# Reading an antibody interface with an EfeO-type cupredoxin-like protein

The target is an EfeO-type cupredoxin-like domain-containing protein from Marinomonas: MPLRNLLLAILFSSACLPAYAERLVLQLTLTPTGFSPKQLTVPANKRIQIKLVNKTQQVAELESYDMKFEKIAVPNGDISVFTGPLKAGKYTFFNDYSDHVTGTVIVKKP

The starting binder is an antibody Fv: VH: EVQLVQSGAEVKKPGESLKISCKGSGYIYENDKIAWVRQMPGKGLEWMGMILLFVSASRYSPSFQGQVTISADKSITTAYLQWSSLKASDTAMYYCARTAKDGASYLHYWGQGTLVTVSS VL: DIVMTQTPLSSPVTLGQPASISCRSSQSLQLSEELNRLSWLQQRPGQPPRLLIYKASDRASGVPDRFSGSGAGTDFTLKISRVEAEDVGVYYCMQNRYSPYTFGGGTKVEIK

Computed backbone of the complex, before any changes:
């Protein structure tokens, strides 16, 4: 009985390796008034892709120290940054090229 | 290693143009910024503006917008500060400063300064 | 524009004694919980400025540990635990949260 369940668990674990099914894709827009949304909420222990569209007339620099990404988005451009798996907690990102623009990723417990 | 080498001192007359340079070393990083800072004789420091080297995007203090041009030549890792028509009030020391590789420390490396003297 | 107010304007100090410089910004410089966009610079006589502290409290490479930065939000302090002769110069705080980036008026540290 227990051994059959272990084999199925291993097969499910293998089916969960990279690609589409394991990565969360989050949408993020930068406007002159800031990020939209300002807060992203995700479950713990997931690989994360954040897609940013820069809808401003200025260069943007999407940056996070605690999620360890940094990338430039030209005006009207789009970029992706990658992070995770992350433990539960609050993580901060910001536009290093702009004055008032911060956002957060809230990682919930499983 | 020397990070920033500025062009030499300049003696100019009002109305003349001028372009001074700030040559950096090494690879240009995505977050690589060079700022220009003015220090008038006996005065404090003033941020004039900056250029994000990777995409050649310039940003100016309103006090200097339209008064100077900040540009770069990425092929030689060089930033420039340029006046089309100098005034006597432009007499000052001009510094360039560059961000650290990690982008966390702004104005980490400083050039030696370029003294610009504008007099009749 | 963000006004950066430094006090004192002049700080004559006996060798080996501490010095403390205050910097106050007209708006919060705090981007996130642990990230304040505030730096301290030292300018020795006849020299270009030199970065001492960034992110309010992080010491730049090669800066002696007698220099320390503290504060958050709008109120920041640079301390020199034991002033040495080589510490003579003008100290500036600088904010890079809001464009245009602005400096404090400077604090002259000198040996009395």
């Amino acid at each position: 009985m227990p051994l059959r369940n272990l084999l199925l668990a291993i097969l499910f674990s293998s089916a969960c390796l990279p690609a589409y099914a394991e990565r969360l894709v989050l949408q993020l827009t930068l406007t002159p008034t800031g990020f939209s949304p300002k807060q992203l909420t995700v479950p713990a222990n997931k690989r994360i892709q954040i897609k940013l569209v820069n809808k401003t007339q200025q260069v943007a620099e999407l940056e996070s120290y605690d999620m360890k990404f940094e990338k430039i988005a030209v005006p009207n451009g789009d970029i992706s940054v990658f992070t995770g798996p992350l433990k539960a907690g609050k993580y901060t990102f910001f536009n290093d090229y702009s004055d008032h623009v911060t956002g957060t990723v809230i990682v919930k417990k499983p | 290693e020397v990070q920033l080498v500025q062009s030499g001192a300049e003696v100019k007359k009002p109305g003349e143009s001028l372009k001074i340079s700030c040559k950096g070393s090494g690879y240009i990083y995505e977050n690589d910024k060079i700022a220009w800072v003015r220090q008038m004789p006996g005065k404090g420091l003033e941020w004039m503006g900056m250029i994000l080297l990777f995409v050649s995007a310039s940003r100016y203090s309103p006090s200097f917008q339209g008064q100077v041009t900040i540009s770069a030549d990425k092929s030689i890792t060089t930033a420039y500060l340029q006046w089309s028509s100098l005034k006597a009030s432009d007499t000052a020391m001009y510094y360039c400063a560059r961000t650290a590789k990690d982008g966390a420390s702004y104005l980490h490396y400083w050039g030696q300064g370029t003294l610009v003297t504008v007099s009749s | 524009d963000i006004v950066m107010t430094q006090t004192p304007l002049s700080s004559p100090v006996t060798l080996g004694q501490p010095a403390s410089i205050s910097c106050r910004s007209s708006q919060s410089l705090q981007l996130s919980e642990e990230l304040n966009r505030l730096s301290w610079l030292q300018q020795r006589p006849g020299q270009p400025p030199r970065l001492l502290i960034y992110k309010a409290s992080d010491r730049a490479s090669g800066v002696p540990d007698r220099f320390s930065g503290s504060g958050a939000g709008t109120d920041f302090t640079l301390k020199i635990s034991r002033v040495e002769a080589e510490d003579v110069g003008v100290y500036y705080c600088m904010q890079n949260r809001y464009s245009p980036y602005t400096f404090g008026g400077g604090t002259k540290v000198e040996i009395k």

The site combines acidic target residues (E61, E70, D96, D99) with aliphatic and aromatic surfaces (V59, I72, Y65, F94, Y97). The heavy chain lies over V59, I72 and Y97, and the light chain over Y65, F94 and H100.

All structures and binding outcomes here are computed predictions, not laboratory measurements. Binder residues are marked heavy or light, and unmarked residues belong to the target. Numbering is sequential along each chain. Each variant is built on and compared with the reference, the best design so far.

## 1. Light R97->M

Light R97 in CDR-L3 hydrogen-bonds to the backbone of D99. What does methionine do here?

Predicted binding is unchanged, and the starting design remains the reference. The methionine rests against H100 and bonds to it through its own backbone, which may offset the lost link.

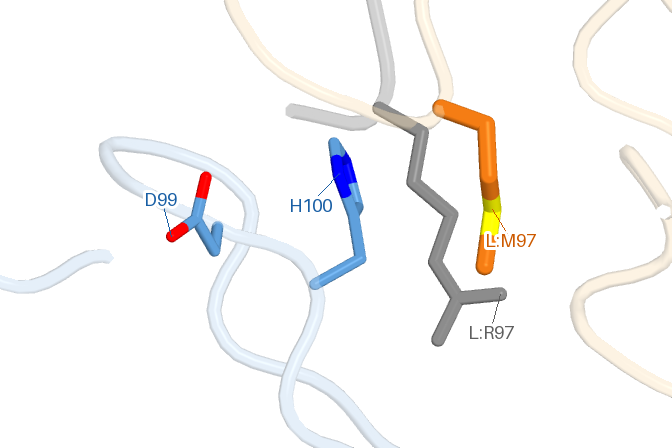
Light R97->M beside target D99 and H100, with the old side chain gray, the new one orange and target residues blue. In every panel, a dashed line is a polar contact in that particular model; a bond that most other predictions lack is treated as absent in the text.

## 2. Heavy D102->Q

Heavy D102 in CDR-H3 only grazes E63. Does neutral glutamine make a difference?

The substitution is predicted to be tolerated but is not kept. Glutamine just brushes E63 and E70, so the position seems too peripheral for the loss of charge to matter.

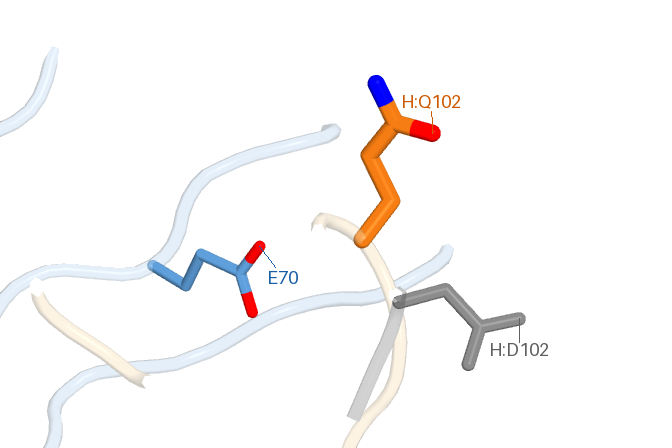
Heavy D102->Q with target E70.

## 3. Heavy R59->T

Heavy R59 in CDR-H2 lies against Y97, bonds to its backbone and forms a salt bridge with D99. How does the shorter threonine compare?

It scores level with the reference, which stays. Threonine still touches and hydrogen-bonds to Y97, while the light chain picks up S98. The salt bridge appears dispensable.

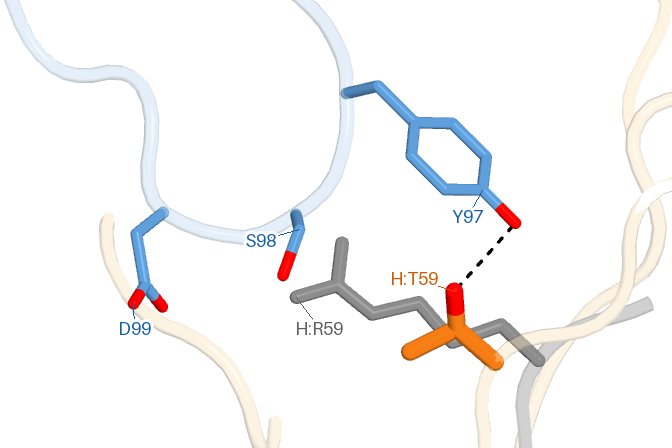
Heavy R59->T with target Y97, S98 and D99.

## 4. Light L31->Y

Light L31 in CDR-L1 sits against F94. What happens when tyrosine faces that ring?

Predicted binding is reduced, and leucine stays. The variant cannot be placed reliably on the target, so its contacts are unknown. Crowding by the larger ring is one possibility.

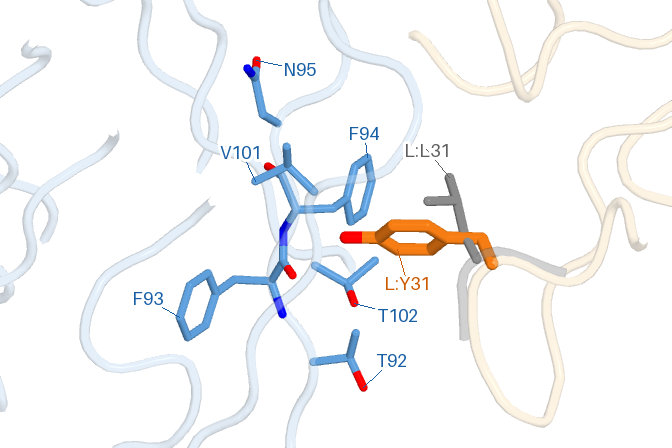
Light L31->Y, overlaid on the reference pose, with target residues including T92, F94 and T102.

## 5. Heavy S105->T and light L35->F

Heavy S105 has no consistent target contact, while light L35 in CDR-L1 touches Y65 and F94. What comes of enlarging both?

Predicted binding is about the same, and neither substitution is kept. Threonine bonds to D96, while phenylalanine holds Y65 but loses F94. A gain and a loss may cancel, or both may be minor.

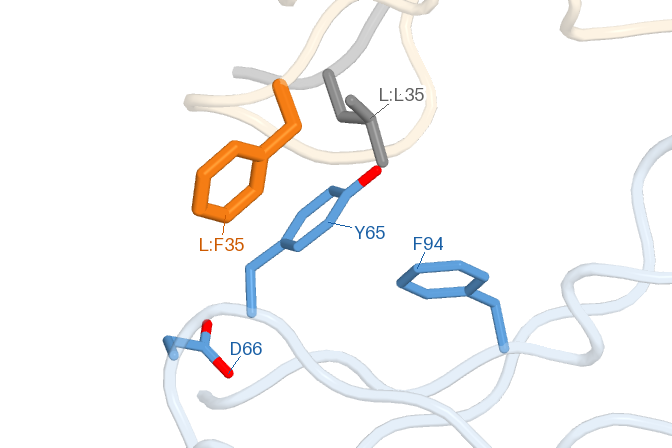
Light L35->F with target Y65, D66 and F94.

## 6. Light Y98->H

Light Y98 in CDR-L3 leans on D99 and H100. How does a smaller, more polar ring fare?

Histidine is predicted to be tolerated, leaving the reference in place. It makes no lasting contact, which suggests that the tyrosine's packing contributes little.

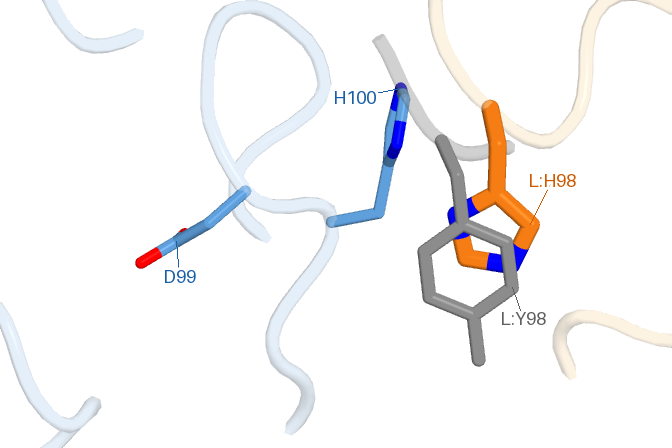
Light Y98->H with target D99 and H100.

## 7. Light L31->N and light S32->Y

Light L31 touches F94, and light S32 touches T92. What follows from asparagine and tyrosine at these positions?

The variant scores far below the reference and is dropped. No dependable pose emerges. A polar amide may suit F94 poorly, and tyrosine may crowd T92, but their effects cannot be separated.

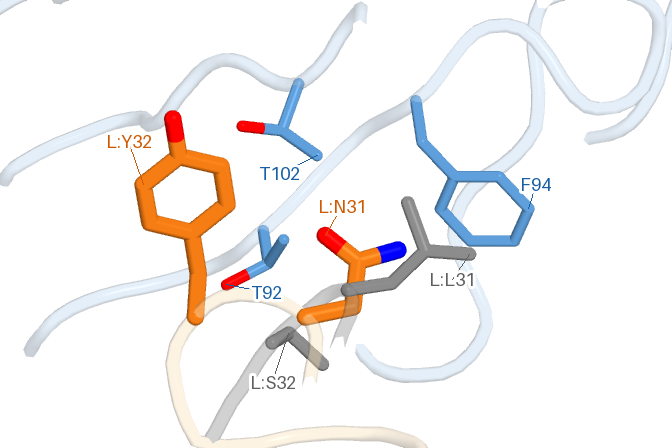
Light L31->N and light S32->Y, overlaid on the reference pose, with target T92, F94 and T102.

## 8. Heavy A57->D

Heavy A57 in CDR-H2 rests on V59. What is the effect of an aspartate?

The modelled interface improves, and this variant becomes the reference. Aspartate keeps V59, packs against Y97 and bonds to it through both side chain and backbone. Heavy K33 now touches Y97 too. A closer hold on that tyrosine plausibly outweighs the cost of adding negative charge near an acidic site.

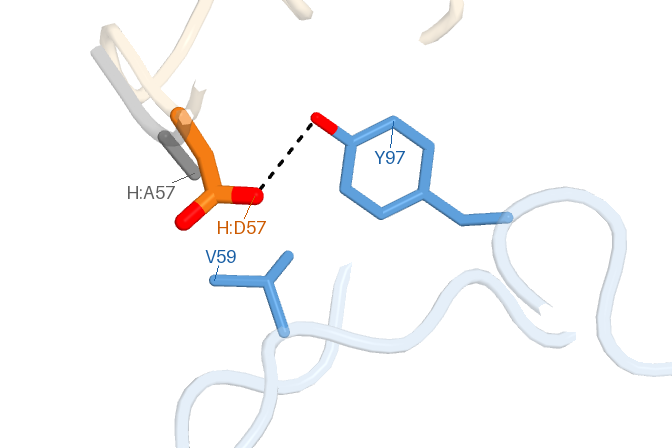
Heavy A57->D with target V59 and Y97.

## 9. Light N96->H and light R97->L

Light N96 skims H100, and in this reference light R97 bonds to H100 through its own backbone. What do histidine and leucine change?

Predicted binding holds steady, and the pair is not carried forward. Histidine has no stable contact, while leucine and light Y98 settle against H100 and light L31 leaves it. Contacts around H100 seem readily exchanged.

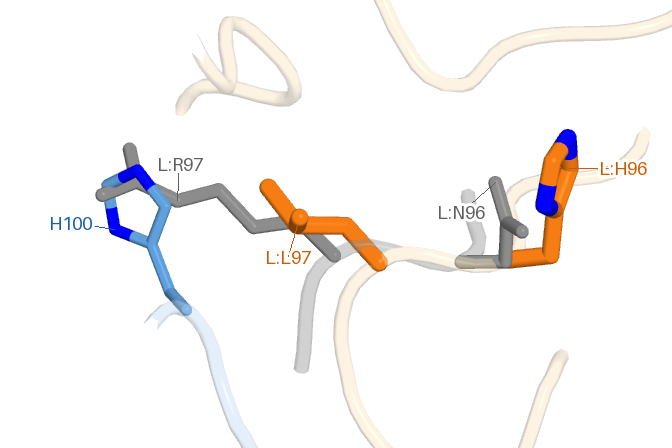
Light N96->H and light R97->L with target H100.

## 10. Heavy R59->F and light R97->L

Heavy R59 now lies along Q58 and Y97 and bonds to the backbones of V59 and Y97, while light R97 bonds to H100. What if both become hydrophobic?

The pair is predicted to be severely damaging and is discarded, with no trustworthy pose to inspect. Light R97->L is tolerated in variant 9, so suspicion falls on phenylalanine, whose side chain cannot hydrogen-bond as arginine and threonine do. It is not tested alone, however.

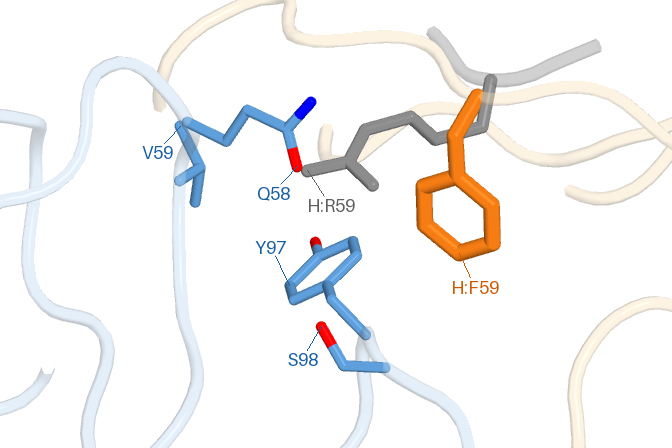
Heavy R59->F with target Q58, V59, Y97 and S98.

## 11. Light L31->I and light L35->A

Light L31 currently touches F94, H100 and T102, and light L35 touches Y65 and F94. How does CDR-L1 respond to reshaping one and shortening the other?

Predicted binding is improved, and both substitutions enter the reference. Isoleucine retains F94 and T102, and alanine retains Y65. The loop may sit more comfortably, but the contacts do not explain the gain or show which substitution supplies it.

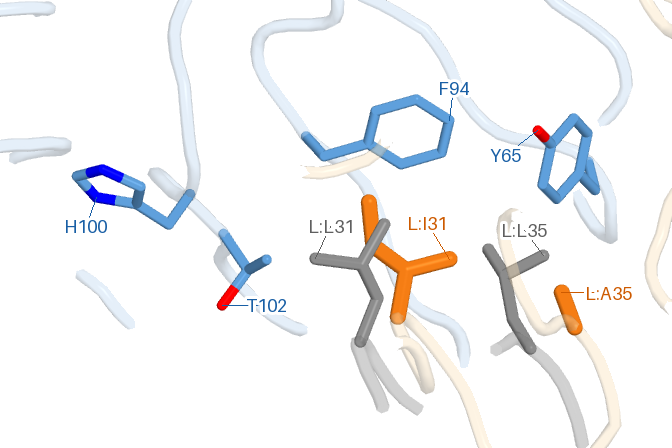
Light L31->I and light L35->A with target Y65, F94, H100 and T102.

## 12. Heavy D57->L

Heavy D57 touches V59 and Y97 and hydrogen-bonds to the latter. What does a nonpolar residue of similar shape do?

The modelled interface deteriorates, so aspartate stays. Leucine touches only V59. Heavy K33 and heavy M50 also lose Y97, and heavy L52 loses I72, suggesting that the surrounding patch loosens.

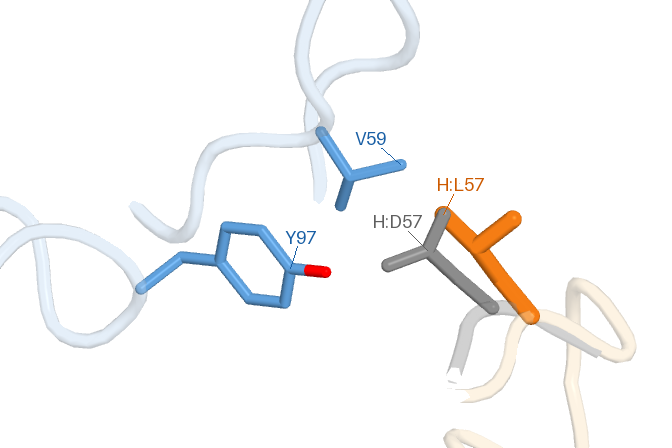
Heavy D57->L with target V59 and Y97.

## 13. Heavy D57->A and light I31->L

Heavy D57 engages V59 and Y97, and light I31 meets F94 and T102. What happens when both return to their starting residues?

This variant scores below the reference and is set aside. Alanine keeps the packing and backbone bond but lacks the side-chain bond to Y97, and leucine loses T102. Heavy K33 also leaves Y97, and light K55 leaves Y65. Either substitution could be responsible.

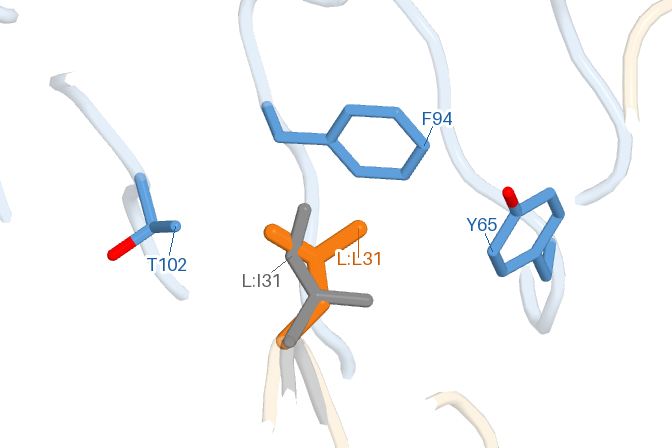
Light I31->L with target Y65, F94 and T102.

## 14. Heavy N31->V and heavy D57->A

Heavy N31 in CDR-H1 touches and bonds to E70, as heavy D57 does with Y97. How do valine and alanine fare together?

They are predicted to be tolerated, and the reference stands. Valine packs against E61, E70 and I72, alanine again lacks the side-chain bond, and heavy R59 regains its salt bridge with D99. These gains may compensate, so the aspartate is not indispensable.

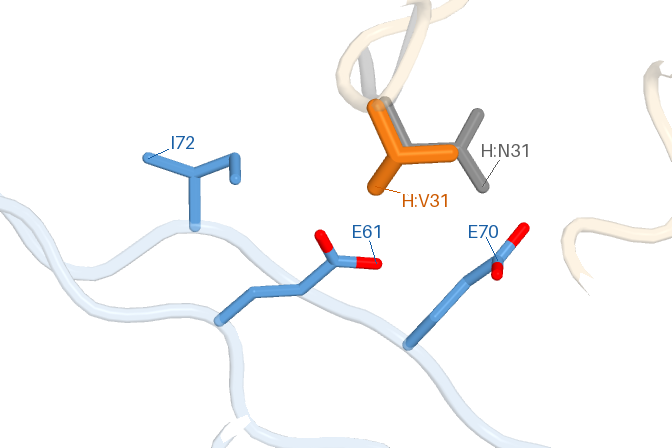
Heavy N31->V with target E61, E70 and I72.

## 15. Heavy G103->S

Heavy G103 in CDR-H3 makes only glancing contact with E63 and E70. What does a hydroxyl do there?

Predicted binding is unchanged, and glycine stays. Serine bonds to both glutamates, but those bonds may merely replace ones with water.

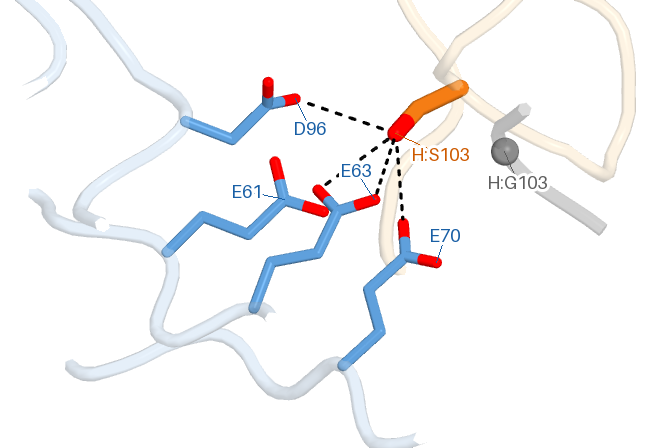
Heavy G103->S with target E61, E63, E70 and D96.

## 16. Heavy N31->G

Heavy N31 lies against E70 and hydrogen-bonds to it. What results from removing the side chain?

The substitution is predicted to be advantageous and joins the reference. Glycine bonds to E70 through its backbone, and heavy V55 gains contact with I72. Its small size or flexibility may let the heavy chain settle closer.

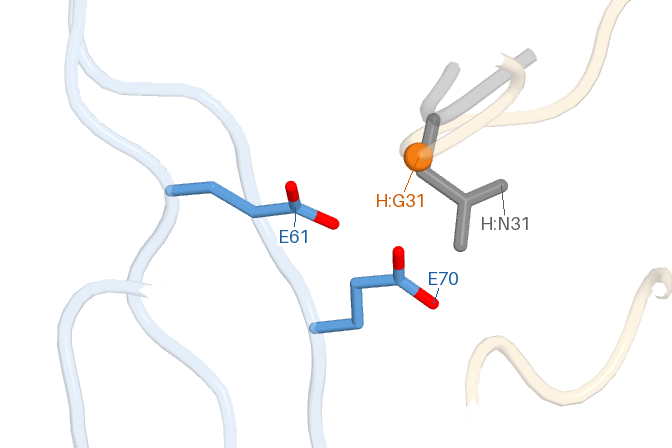
Heavy N31->G with target E61 and E70.

## 17. Heavy E30->N

Heavy E30 in CDR-H1 runs along E70, K71 and I72 and bonds to the backbone of I72. How does a shorter, neutral residue compare?

Predicted binding is reduced, so glutamate stays. Asparagine bonds to the backbone of E70 instead and loses the packing. It probably lacks the reach, and losing negative charge near K71 may also matter.

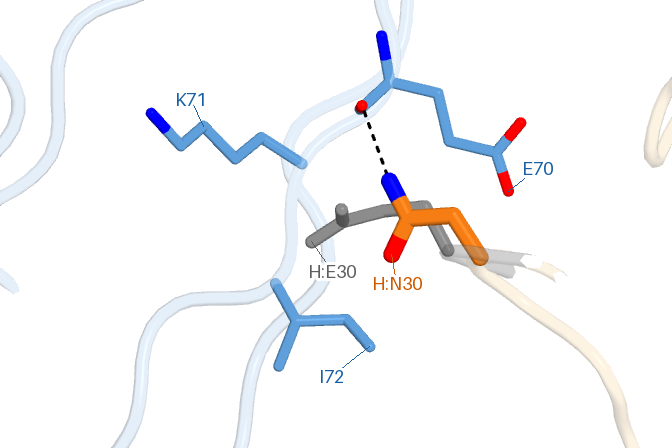
Heavy E30->N with target E70, K71 and I72.

## What this target wants from a binder

The best design is variant 16, carrying heavy N31->G, heavy A57->D, light L31->I and light L35->A. It scores far above the start, and its interface is predicted with confidence.

Its sequence is: VH: EVQLVQSGAEVKKPGESLKISCKGSGYIYEGDKIAWVRQMPGKGLEWMGMILLFVSDSRYSPSFQGQVTISADKSITTAYLQWSSLKASDTAMYYCARTAKDGASYLHYWGQGTLVTVSS VL: DIVMTQTPLSSPVTLGQPASISCRSSQSLQISEEANRLSWLQQRPGQPPRLLIYKASDRASGVPDRFSGSGAGTDFTLKISRVEAEDVGVYYCMQNRYSPYTFGGGTKVEIK

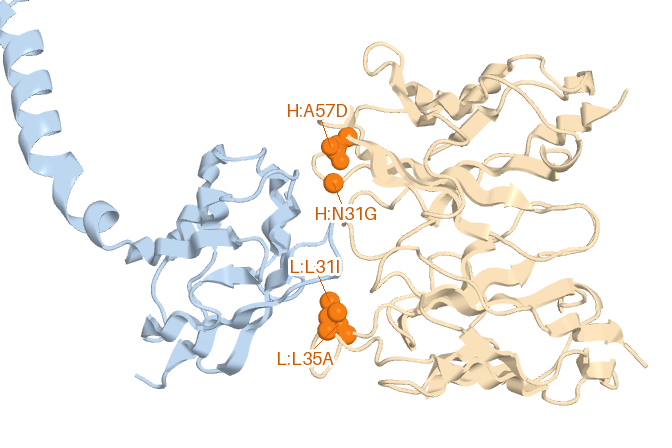
The final complex, with the target pale blue, the binder pale orange and side chains that differ from the start as orange spheres.

On the heavy chain, the predictions favor a long glutamate at 30 along the E70 to I72 strand, with glycine at 31. Around Y97 they favor side chains that can hydrogen-bond: aspartate at heavy 57, and arginine or threonine at heavy 59. On the light chain, they favor isoleucine at 31 against F94, paired with alanine at 35 against Y65.

Heavy K33 forms salt bridges with E61 and D96, and light R37 with D96. Hydrophobic heavy residues M50, L52, F54 and V55 cover V59, I72 and Y97. These positions are never varied, so their value is inferred from the modelled structure alone.

The predictions disfavor asparagine at heavy 30, leucine at heavy 57 and tyrosine at light 31. On the evidence of paired substitutions only, they also caution against phenylalanine at heavy 59 and asparagine at light 31 with tyrosine at light 32. Extra hydrogen bonds from CDR-H3 and rearranged contacts in CDR-L3 bring no predicted gain.